Substitutions in a nanobody against a YlqD family protein

The target was a YlqD family protein from Bacillota, possibly a single domain of it.

Target sequence: MTLHNCSEIEAELEELRREIEVVTELSKKTIYENARIPVSQYEWSERNNSYLERHHKAMARVAELEILKRERQNKSMMLETFIKGIGTRPLIMEEFEDKLWAVAVETVKVMQDGRLMFRFKDGTEIEGSL

Starting nanobody, numbered sequentially along the chain: DVQLQESGGGSVQAGGSLTLSCTASGLISDYNANGWYRQAPGKERELIATIIDEDLILYKDSVQGRFIITRDNTGDNTKSTVTLQMNRLKPEDTAVYYCNTYDFDTLRETWGQGTRVTVSS

All structures and binding outcomes here are computational predictions, and none comes from an experiment.

The first mutant, Y102W in the binder's CDR3, was predicted to be harmful. Neither it nor the starting design could be placed reliably on the target, so no contacts could explain the result.

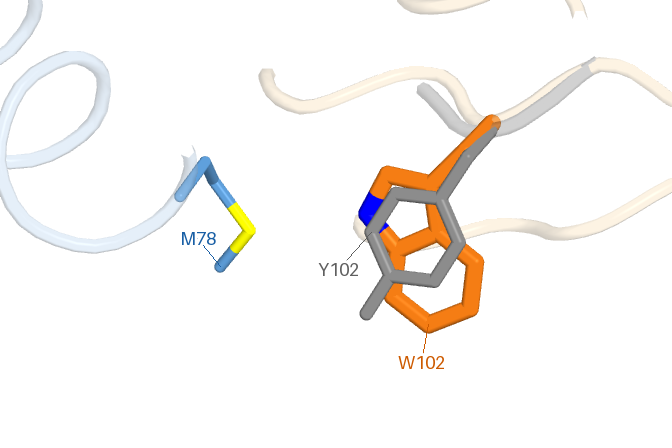
Y102W near target M78, with the old binder laid onto the new pose; old side chains are gray, new ones orange and target residues blue. Only one of the repeated predictions is pictured each time, with dashes for its possible hydrogen bonds; some don't hold up in repeat predictions, and the text doesn't count them.

E109W, also in CDR3, lowered computed binding relative to the start. An indole replaced a negative charge, but the binder's position remained uncertain.

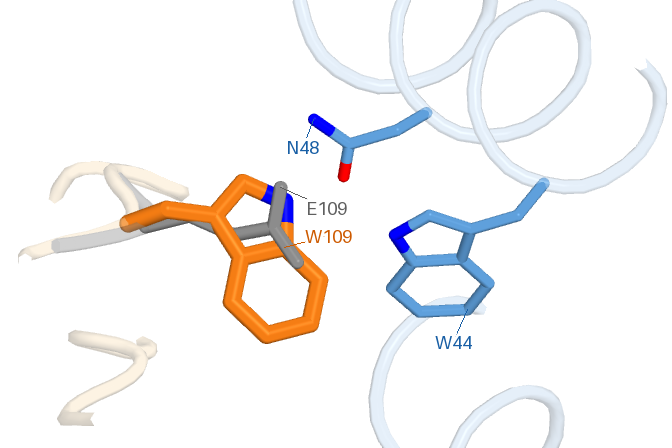
E109W with target W44 and N48.

D53E in CDR2 together with L107E in CDR3 made binding less likely, by the model. One lengthened an acidic side chain and the other charged a hydrophobic one. There was no dependable pose, and their effects could not be separated.

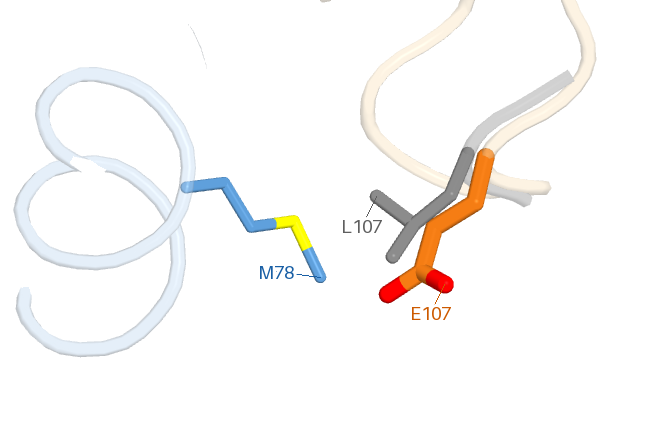
L107E near target M78, with the old binder laid onto the new pose.

L107V alone was predicted to be harmful. Valine kept this CDR3 position hydrophobic while shortening it, and the model again did not settle on a binding site.

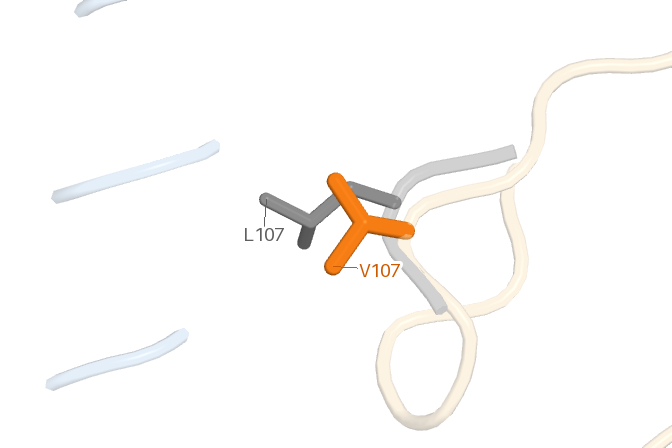
L107V, with the old binder laid onto the new pose and no target residue close enough to draw.

With I52E in CDR2, computed binding went down. A carboxylate took the place of a branched hydrocarbon, though the placement was too doubtful to say what either touched.

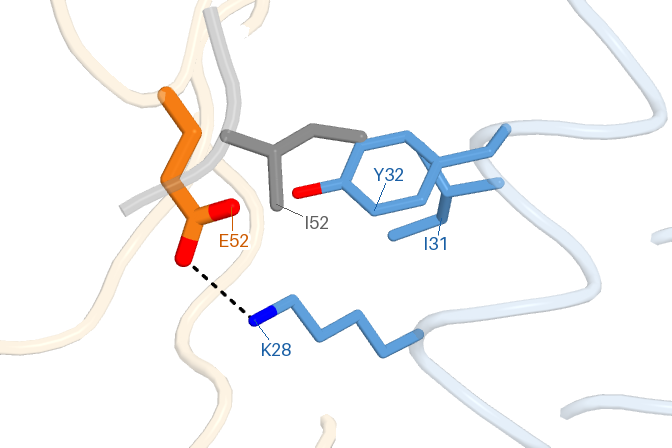
I52E with target K28, I31 and Y32.

L58F in CDR2 combined with D105V in CDR3 was less likely to bind, by the model. The added ring and the removed charge produced no credible complex, and the starting design remained the current lead.

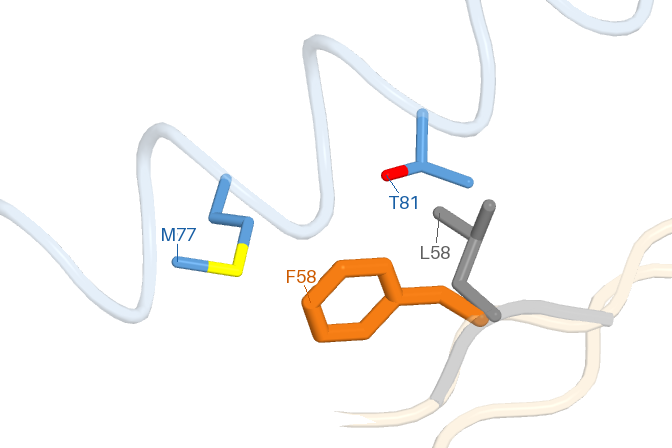
L58F near target M77 and T81, with the old binder laid onto the new pose.

Y31N in CDR1 was predicted to be very helpful. The binder now took a defined position against a helical face of the target, with its N31 hydrogen-bonded to target K28. A small amide can accept a hydrogen bond from lysine, and it may also have fitted where the tyrosine ring was too bulky. This mutant became the current lead.

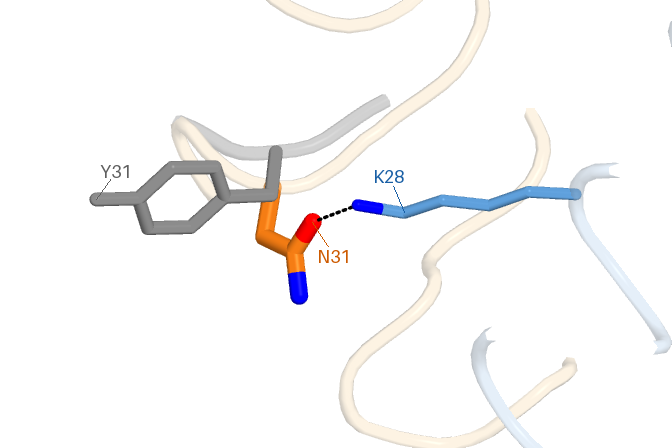
Y31N with target K28.

Adding L58G in CDR2 and Y102H in CDR3 raised computed binding. Binder L58 had rested against target Y32 and A35, whereas glycine only grazed those residues and R36. Binder Y102 had contacted target S27, I31, W44 and N48, with a hydrogen bond to N48. The smaller histidine kept I31 and hydrogen-bonded to S27 instead.

Elsewhere, binder T50 gained contact with target A35, binder Y37 lost its hydrogen bond to target N34, and binder E109 left target W44. Less bulk may have let the binder seat differently, but neither substitution could be credited alone. Both were carried forward in the current lead.

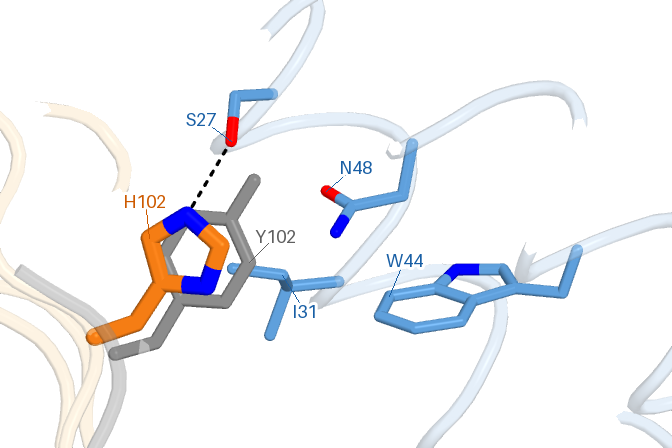
Y102H with target S27, I31, W44 and N48.

D105Q with L107I, both in CDR3, was predicted to be very harmful. Binder D105 had formed a backbone hydrogen bond to target H55, while glutamine merely brushed target M59. At binder position 107, leucine had lain against target S27, Y51, L52 and H55, and isoleucine met H55, H56 and M59. The loop appeared to have slid along the target helix.

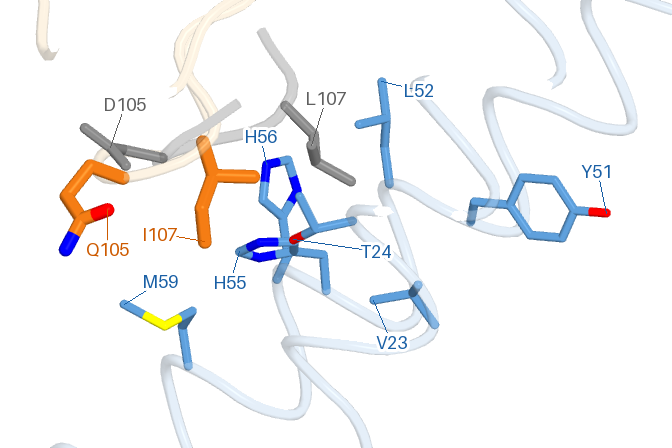
L107I and D105Q with target V23, T24, Y51, L52, H55, H56 and M59.

L107I by itself was predicted to be harmless, with no real gain. Isoleucine retained target L52 and H55 and gave up S27 and Y51. This suggested that the preceding loss came from D105Q, alone or in combination with the isoleucine. The current lead kept its leucine.

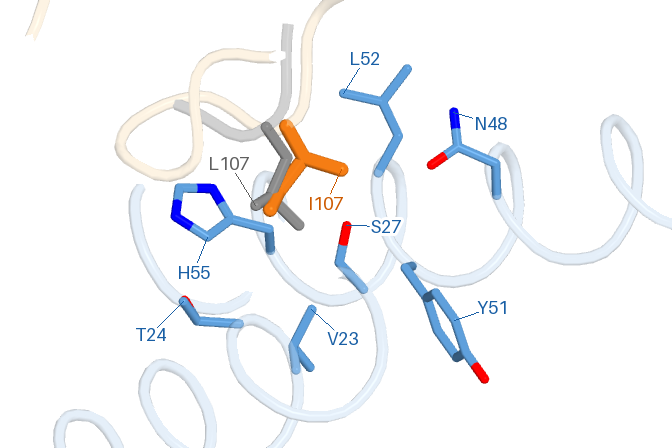
L107I with target S27, Y51, L52 and H55 among the surrounding residues.

Computed binding fell sharply with G58D in CDR2. Glycine had sat at the edge of contact with target Y32, A35 and R36, and with aspartate the binder could no longer be placed reliably. Although the arginine might have seemed a partner for an acid, the outcome suggested that a charge was poorly accommodated here. Size alone was an unlikely cause, since leucine had allowed a defined pose.

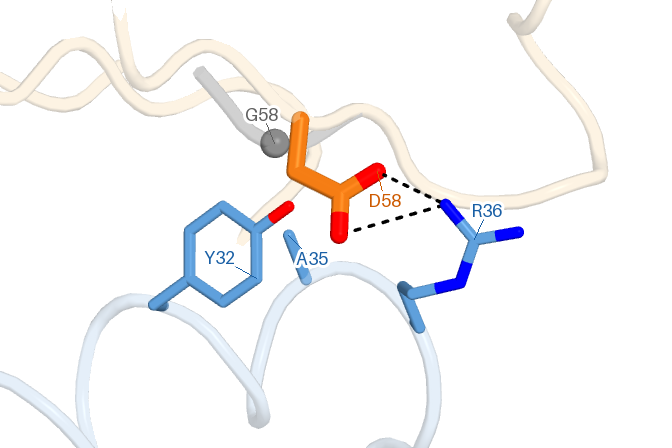
G58D with target Y32, A35 and R36.

The double reversion N31Y and H102Y, in CDR1 and CDR3, was far less likely to bind, by the model. In the current lead, binder N31 lightly touched target K28, and binder H102 hydrogen-bonded to target S27 and contacted I31. Restoring both tyrosines left the pose unresolved. Y102 had earlier been compatible with a defined complex, so position 31 was the likelier cause, though this mutant did not isolate it.

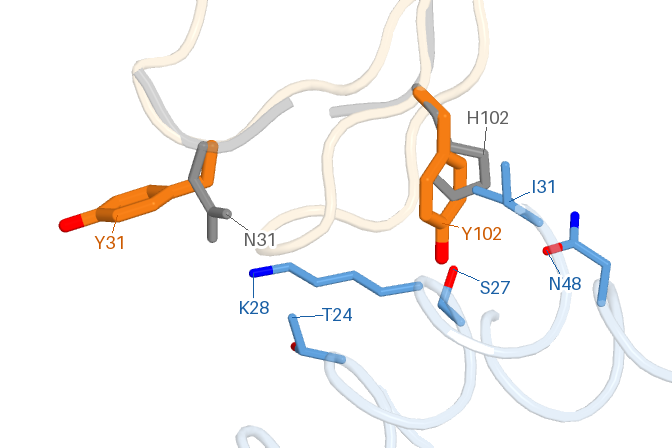
H102Y and N31Y, laid onto the earlier design's pose, with target T24, S27, K28, I31 and N48.

L107M in CDR3 was predicted to be helpful. Methionine kept leucine's contacts with target S27, L52 and H55 and exchanged Y51 for V23. Its longer, flexible chain probably fitted better between the two target helices. The gain came despite the loss of hydrogen bonds from binder H102 to target S27 and from the binder D105 backbone to target H55, so neither seemed essential. M107 joined the current lead.

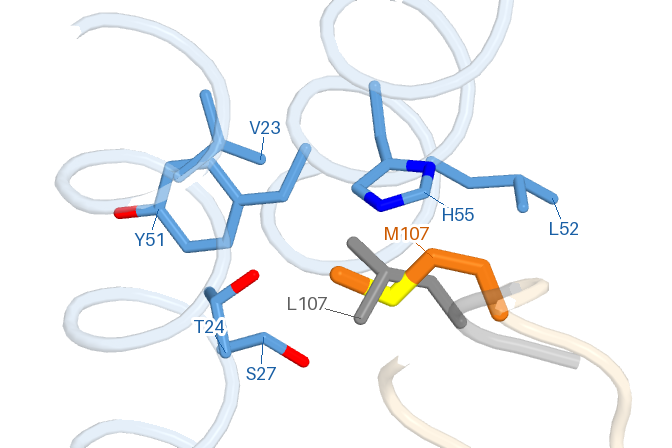
L107M with target V23, T24, S27, Y51, L52 and H55.

H102F in CDR3 left computed binding about level. Phenylalanine covered target I31, as histidine had, and also reached N48. Binder E44 gained a hydrogen bond to the backbone of target Q41, binder T50 met target I31, and binder M107 traded target V23 for Y51. The extra contacts brought no net benefit, which suggested that either ring served at position 102. Histidine was retained.

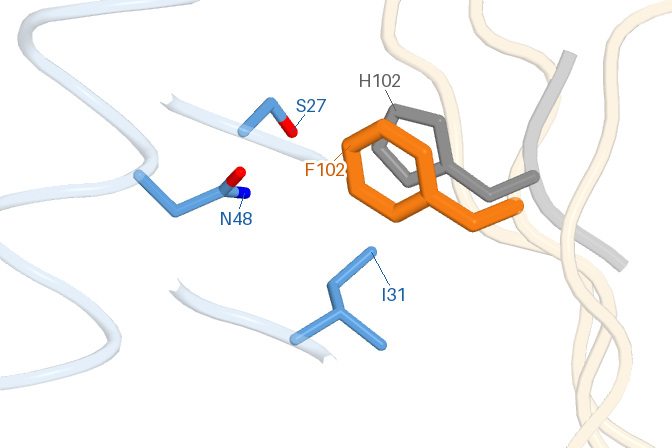
H102F with target S27, I31 and N48.

L56K in CDR2 paired with M107L in CDR3 drove computed binding far down. Lysine lay against target Y32 just as binder L56 had, and binder T50 gained target I31. Leucine at 107 kept target L52 and H55 and picked up Y51, but lost V23 and S27. Undoing the helpful methionine probably explained part of the drop. A positive charge on a face bearing target K28 and R36 may have added to it, but L56K was not tested alone.

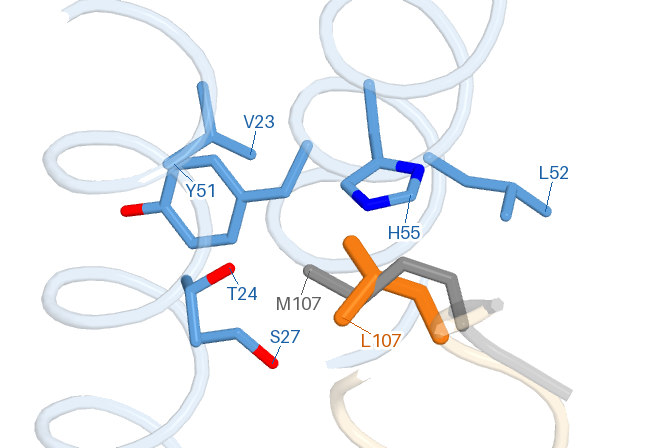
M107L with target V23, T24, S27, Y51, L52 and H55.

L56T in CDR2 was predicted to be harmless. Threonine preserved the contact with target Y32, and binder T50 again touched target I31. A smaller, uncharged side chain apparently sufficed here, but it offered no advantage and was not carried forward.

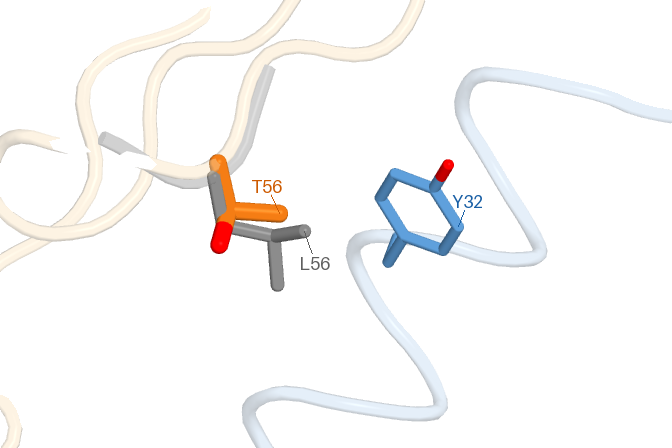
L56T with target Y32.

The F104R mutant, in CDR3, was much less likely to bind, by the model. Binder F104 had nestled against target T24, S27, K28 and I31, with a backbone hydrogen bond to target H55. With arginine, no trustworthy pose remained. The ring probably anchored the loop against isoleucine and the hydrocarbon stem of lysine, whereas arginine would have brought a positive charge close to that of K28.

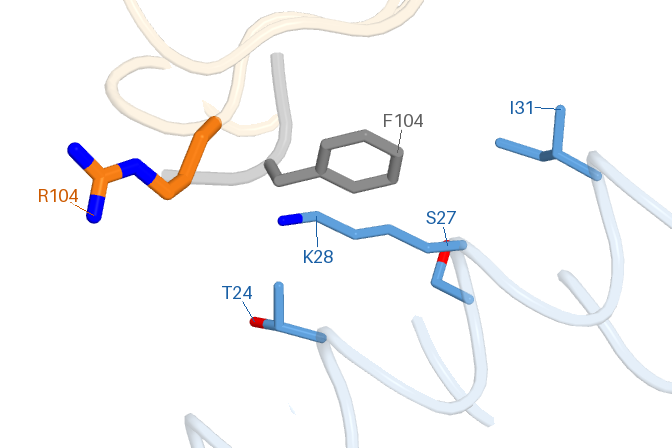
F104R, laid onto the earlier design's pose, with target T24, S27, K28 and I31.

The best design overall carried Y31N, L58G, Y102H and L107M. It was predicted to be far more likely to bind than the start, although its modelled interface was only moderately certain.

Final sequence: DVQLQESGGGSVQAGGSLTLSCTASGLISDNNANGWYRQAPGKERELIATIIDEDLIGYKDSVQGRFIITRDNTGDNTKSTVTLQMNRLKPEDTAVYYCNTHDFDTMRETWGQGTRVTVSS

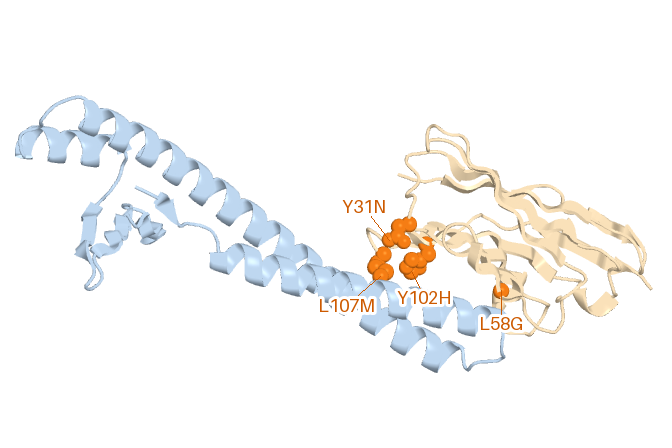
The final complex, with the target pale blue, the binder pale orange and side chains that differ from the start as orange spheres.

On this target, the predictions favored hydrophobic CDR3 side chains against the helices. Binder F104 covered target T24, S27, K28 and I31, and methionine at 107 reached target V23, S27, L52 and H55, outperforming leucine, which was level with isoleucine. Either histidine or phenylalanine suited binder position 102, against target I31. Around target K28, the model favored small polar or acidic partners, with a hydrogen bond from binder N31 and a salt bridge from binder D53, while binder I52 lay across target K28, I31 and Y32.

Further along, leucine or threonine at binder position 56 served against target Y32, and glycine at 58 was favored as part of a pair with H102. Binder T50 contacted target A35. The framework also took part, though it was never varied: binder L47 touched target N34 and A35, binder K60 hydrogen-bonded to the target backbone at N34, A35 and I37, and binder E44 met target Q41.

The predictions argued most clearly against tyrosine at binder position 31, aspartate at 58 and arginine at 104. Glutamine at 105 and lysine at 56 were suspect, but appeared only in double mutants. Tryptophan at 102 or 109, glutamate at 52 and valine at 107 were disfavored on weaker evidence, having been tried only before the binder had a defined pose.